Refining a minibinder against a bacterial host attachment protein

The starting design was a 75-residue helical minibinder that lay across a helix and the neighbouring strands of its target, a bacterial host attachment protein. All structures and changes in binding described here were computed, not measured.

Target sequence: MKKEVGLWIDHRKAVIVTIEDEIEVTLEIRSNVEKHARFSSGAQSKDPNQPKGSTAEDMRDRQFGDHLDSFYDGIISMIRKADSIWIFGPGEAKGELEKRLKLAGLGERIVGIETVDKMTDRQIATKIRDRYLR

Starting binder: DLLDMVRREVESLDDPEERADLLELLDSPEAREAIEEARREVAEGGLPPGNPYFPYIMIQQVIAALRRRRRRRRQ

Modelled complex:
Amino acid sequence: MKKEVGLWIDHRKAVIVTIEDEIEVTLEIRSNVEKHARFSSGAQSKDPNQPKGSTAEDMRDRQFGDHLDSFYDGIISMIRKADSIWIFGPGEAKGELEKRLKLAGLGERIVGIETVDKMTDRQIATKIRDRYLR
Amino acid sequence: DLLDMVRREVESLDDPEERADLLELLDSPEAREAIEEARREVAEGGLPPGNPYFPYIMIQQVIAALRRRRRRRRQ
């Protein structure tokens, strides 16, 4: 059975639309760093081998990078089973996700990457539906 | 409690008809089935349990499972 995915992504959120067995489902993941950082095992480390490069600003900068890594890992987990992946968005997040998908061995499933402006959830779903009509 | 977290997320949805339908599903036996489906999806997606998005993605996968059940009922 074919699972088709399209997503709109920037550094603040991803809106993921899946079509599987003719059922369309929208998922949203937000990258809100300040809320989700309190749930992580973040800057506090009990691992004796973890490097310490720690001013408060260095830790905040590392936390943003680690947060985006975790955000993209989350997105990949939600789309890993897709047979086709179409990525669009206004900025650099779409290319960053593309690179991670390629590293994860999913590069051949990417059917397109497209620069677009901000879109509503309805516009995103319509764009994806129009692409995957047969 | 995953069910409570999902309920709070569903209560924040803007579409009142969808919100009502999903709350009804959460009060039915299909809630357990949606949770099991979500657990399977997260496991098959390979997300590390220590990832800070793990609880959020679990919630979103339950909502996705509920939305699939809602769409089947409406067909």

From the binder's third helix, E41 and E44 formed salt bridges with target K81. The following loop rested L47, N51 and P52 on the target helix. The fourth helix set Y53 and I57 between that helix and target I29, and hydrogen-bonded to the strand backbone through Y56, R67 and R71. Each step made one swap in the best design so far, called the parent sequence.

The first step was R68K, in the fourth helix, where the arginine grazed target I23 and V25. Introduced into the binder, it left the predicted affinity about the same. The lysine rested against I23, so either long, basic side chain seemed adequate. The swap was not kept.

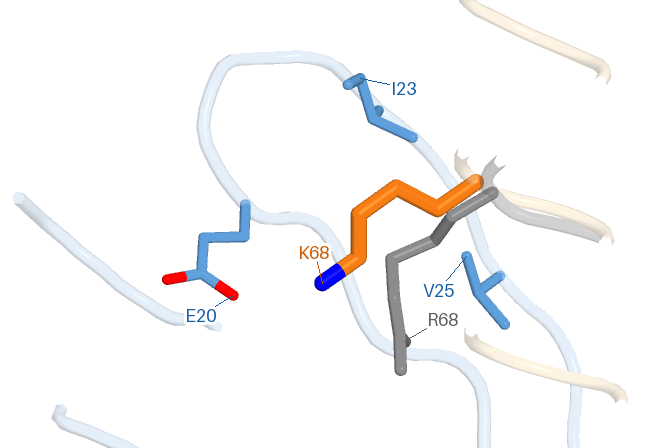
R68K near target E20, I23 and V25, with the old side chain gray, the new one orange and target residues blue. Throughout, dashed lines are the polar contacts of just the one model drawn; a bond that most other predictions lack is treated as absent in the text.

E44Q removed the charge from a glutamate that lay against target K81 and paired with it. Predicted engagement of the target persisted essentially unchanged. The glutamine still touched K81, and binder Y53 gained a hydrogen bond to the backbone of target S31. This salt bridge appeared dispensable, but the parent sequence stayed.

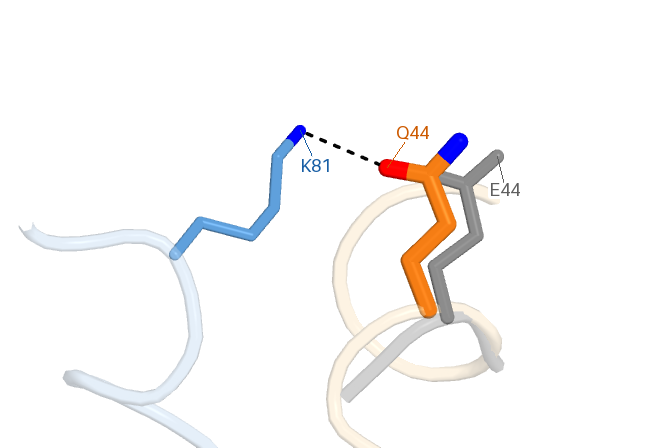
E44Q beside target K81, with the old binder laid onto the new pose.

G45D placed an aspartate in the third helix, where glycine had brushed target S77 and R80. It pushed predicted binding sharply downward. The variant could not be placed on the target with confidence, perhaps because the site had no room for a side chain.

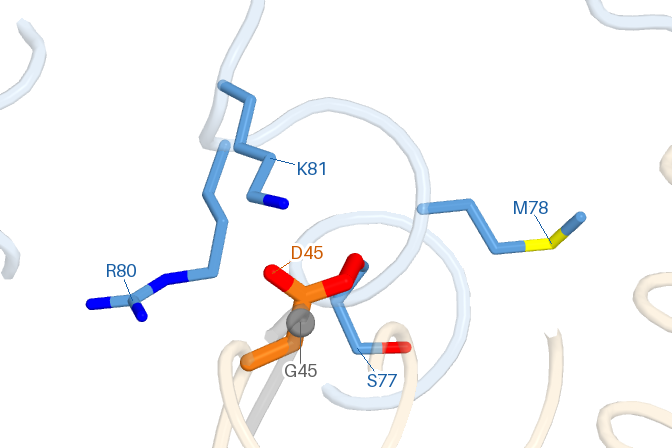
G45D near target S77, M78, R80 and K81.

I57V shortened a fourth-helix residue that touched target I29, G74 and M78. The model expected binding to rise. Valine kept G74 and M78 but left I29, while binder L47 reached G74, and binder Q60 settled against target E28 and hydrogen-bonded to its backbone. The smaller side chain may have let its neighbours sit closer. This variant became the parent sequence.

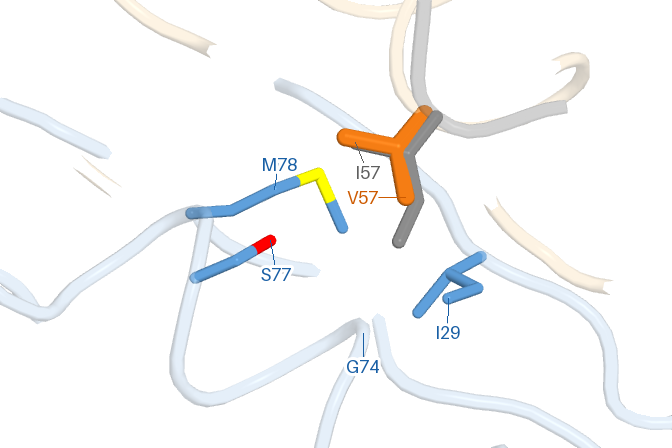
I57V among target I29, G74, S77 and M78.

E44K reversed the charge of the glutamate paired with target K81. Relative to the parent sequence, it weakened the predicted association. The lysine still touched K81, but the salt bridges from both 44 and E41 were gone, as were the contacts of binder Y56 with target E28. Since neutral glutamine had been tolerated, repulsion between the lysines was the likelier cause. E44 stayed.

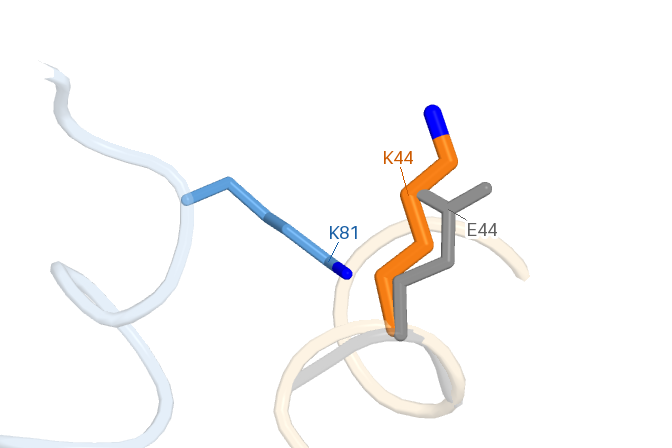
E44K beside target K81.

N51Q lengthened a loop asparagine that sat against target S70 and hydrogen-bonded to its backbone. The predicted affinity was severely compromised, and no reliable binding arrangement emerged. One extra methylene probably carried the amide past its partner, so N51 was retained.

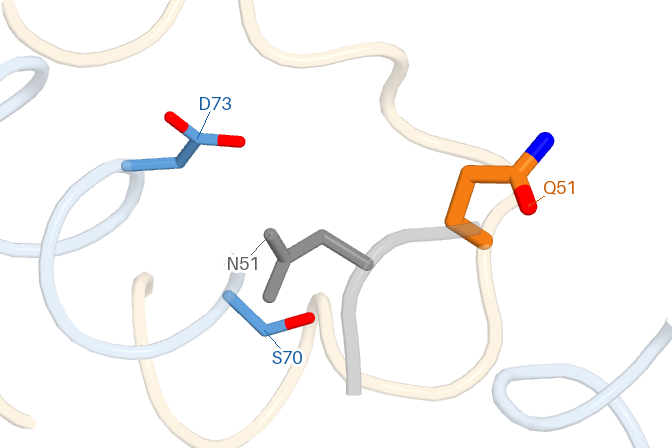
N51Q near target S70 and D73, with the variant laid onto the earlier design's pose.

L47M changed the loop leucine that covered target D73, G74 and S77. Modelled engagement waned. Methionine only skimmed those residues, suggesting that branched leucine filled this shallow patch better than a slender, flexible chain. The swap was dropped.

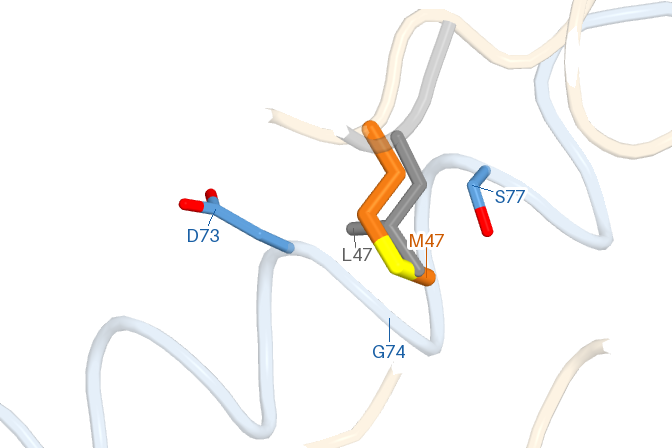
L47M over target D73, G74 and S77.

Q60E put a charge on the fourth-helix glutamine that touched target E28 and bonded to its backbone. It moved predicted binding upward. Glutamate made the same contacts, while binder Y56 lost its hold on target E28 and I29. These changes did not explain the gain. E60 joined V57 in the parent sequence.

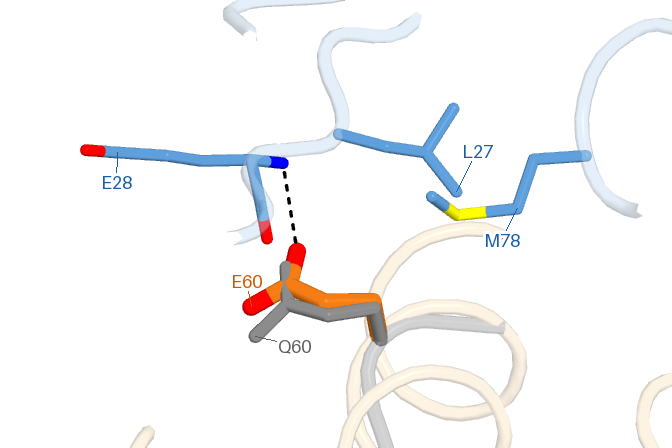
Q60E near target L27, E28 and M78.

E60Y then replaced that glutamate, still held against target E28, with an aromatic ring. Binding was expected to fall steeply. Tyrosine left E28 to lie on target L27 and M78 and hydrogen-bond to T18. Binder Y53 traded a backbone bond to target N32 for one to S31, and binder A64 and R68 lost target L27 and V25. The ring probably wedged the helix away from the strand, and E60 stayed.

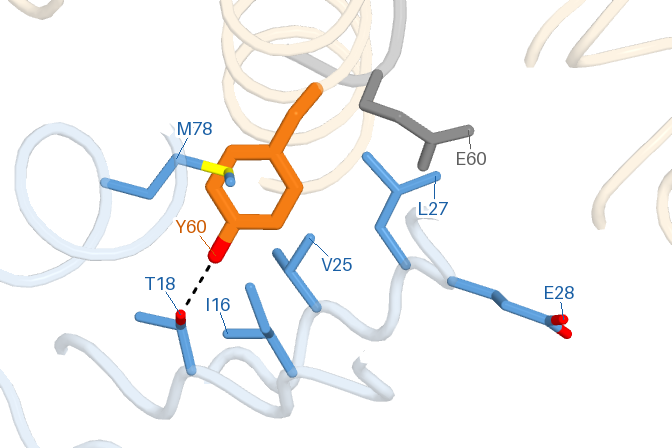
E60Y among target I16, T18, V25, L27, E28 and M78.

A64I enlarged a fourth-helix alanine that rested on target L27. It greatly weakened the predicted association, leaving no dependable model of the complex. Although L27 is hydrophobic, the gap was probably too narrow for isoleucine. Alanine was kept.

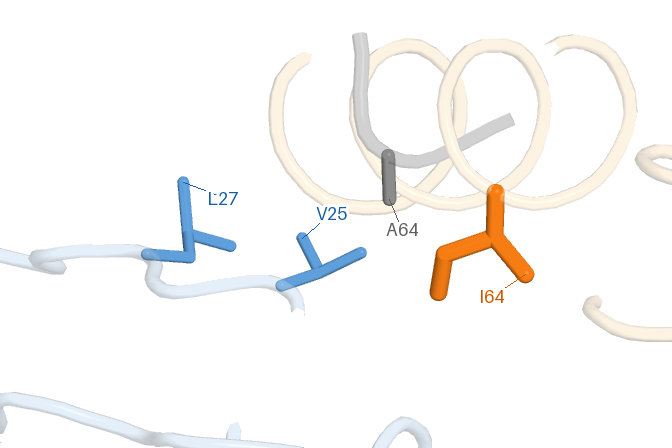
A64I facing target V25 and L27.

Y56Q replaced a fourth-helix tyrosine that by now had no consistent contact with the target. The predicted affinity improved. Glutamine lay against target I29 and hydrogen-bonded to the backbone of R30, its flexible amide apparently suiting the strand better than the ring had. Q56 entered the parent sequence.

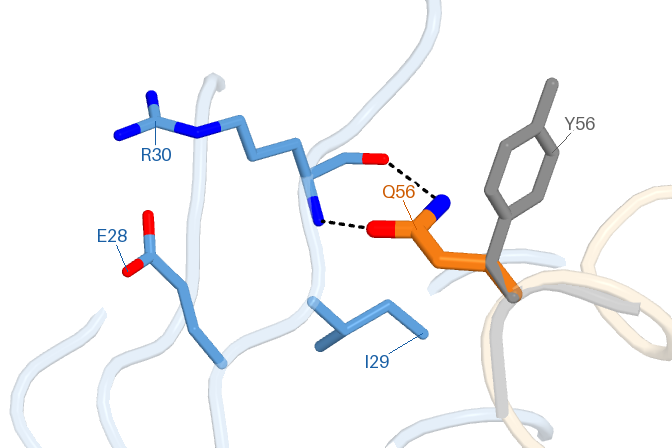
Y56Q beside target E28, I29 and R30.

P52L changed the loop proline that touched target S70. Predicted engagement held roughly steady. Leucine leaned on target H67 instead, seemingly trading one modest contact for another. The swap was not adopted.

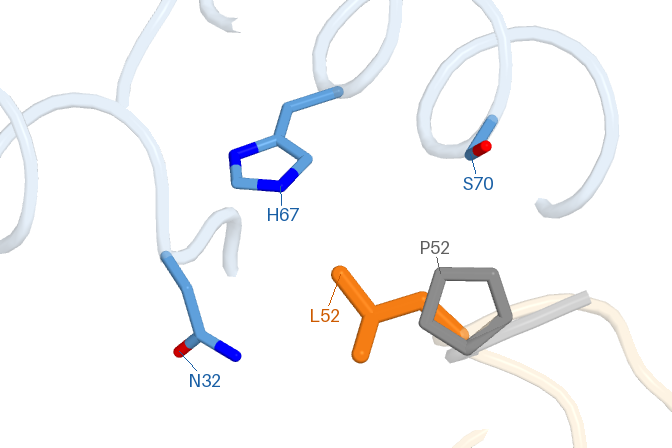
P52L near target N32, H67 and S70.

G45A added a methyl group to the glycine, whose backbone now hydrogen-bonded to target R80. It drove predicted binding far downward. Alanine touched target S77, but the bond to R80 disappeared and binder E44 no longer lay against K81. Together with G45D, this suggested that even a small side chain obstructed the close approach, or disturbed a backbone shape favoured by glycine. G45 remained.

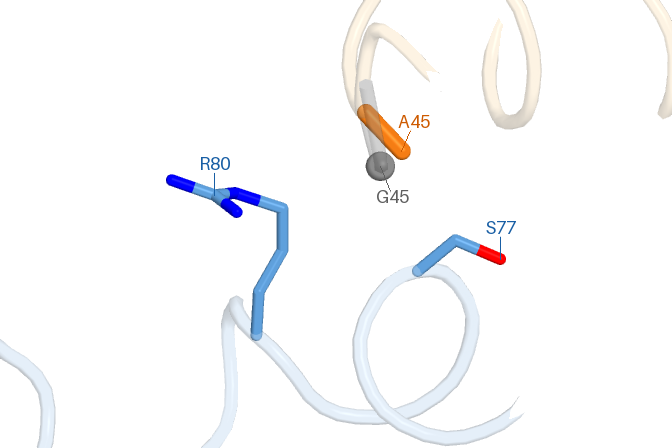
G45A beside target S77 and R80.

R67K altered a fourth-helix arginine that lay on target V25 and bonded to the backbone of T26. The model expected binding to hold. Lysine preserved both contacts, although binder E44 eased off target K81. Either long hydrogen-bond donor evidently served, and the parent sequence was unchanged.

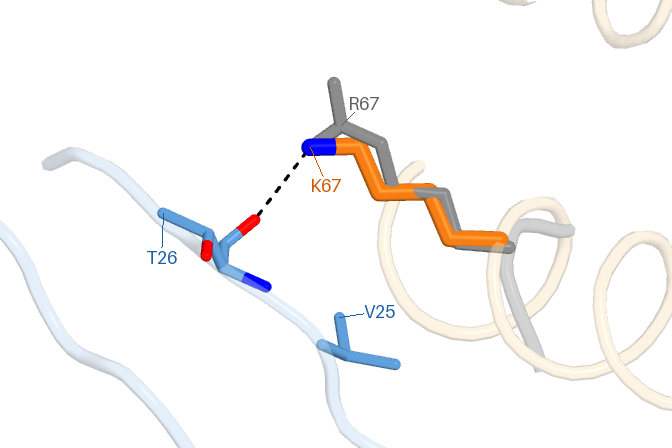
R67K near target V25 and T26.

R71Q neutralized an arginine near the binder's end that rested on target I23. It did not appreciably alter the predicted association. Glutamine kept I23 and added a hydrogen bond to the backbone of target E24, perhaps too exposed to matter much. R71 stayed.

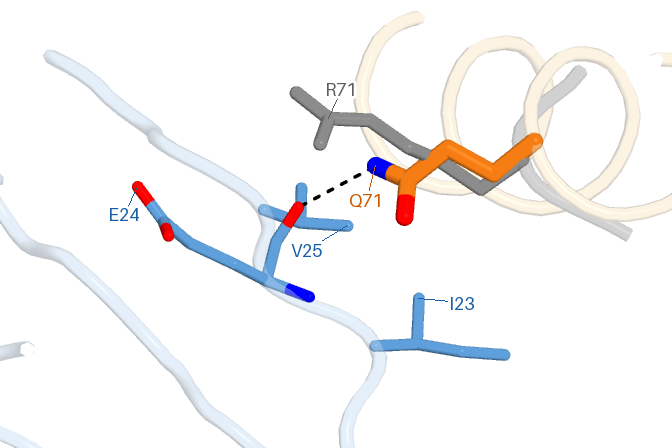
R71Q near target I23, E24 and V25.

Q56M substituted a nonpolar chain for the glutamine that touched target I29 and bonded to the R30 backbone. The predicted affinity dropped markedly. Methionine kept I29 but lost the hydrogen bond, and the binder shifted. Its E44 now paired with target R80, Y53 bonded to the R30 backbone and E60 touched M78, while the E41 salt bridge, the packing of E44 against K81 and the G45 bond to R80 were lost. The amide had probably helped hold the helix in register, and Q56 was kept.

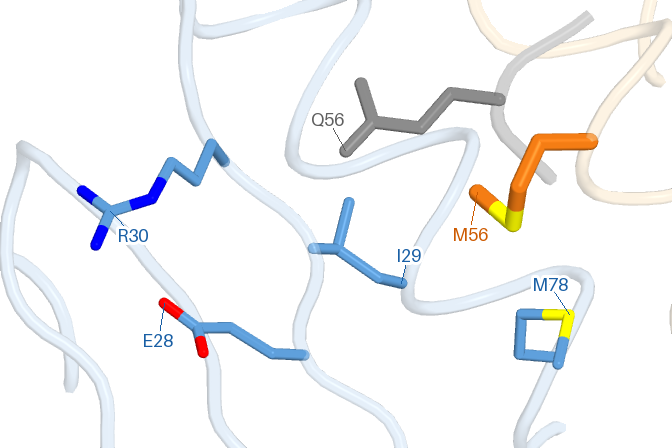
Q56M among target E28, I29, R30 and M78.

The best design carried I57V, Q60E and Y56Q, and was predicted to bind far better than the start, with a confidently modelled interface.

Final binder: DLLDMVRREVESLDDPEERADLLELLDSPEAREAIEEARREVAEGGLPPGNPYFPQVMIEQVIAALRRRRRRRRQ

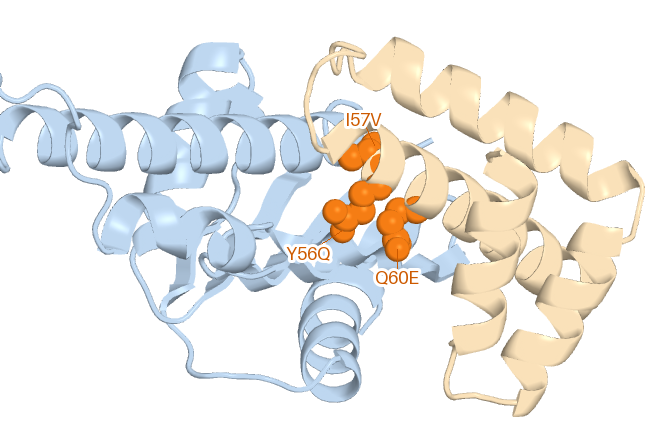
The final complex, with the target pale blue, the binder pale orange and the side chains that differ from the start as orange spheres.

For this target, the predictions favour a close fit with polar side chains along the strand backbone. In the binder, that means glutamine at 56 for target R30, glutamate at 60 for E28, and arginine or lysine at 67 for T26. They favour small residues where the surfaces approach: glycine at 45 by target R80, valine at 57 over G74 and M78, and alanine at 64 against L27. On the target helix, they prefer leucine at 47 and asparagine at 51. Binder Y53 contacted both helix and strand, and E41 paired with target K81, but neither was varied.

Binder positions 52, 68 and 71 tolerated the alternatives tried, and 44 accepted an acidic or neutral residue. The predictions argue against a positive charge facing target K81, a side chain at 45, added length at 51, bulk at 60 or 64, and methionine at 47 or 56.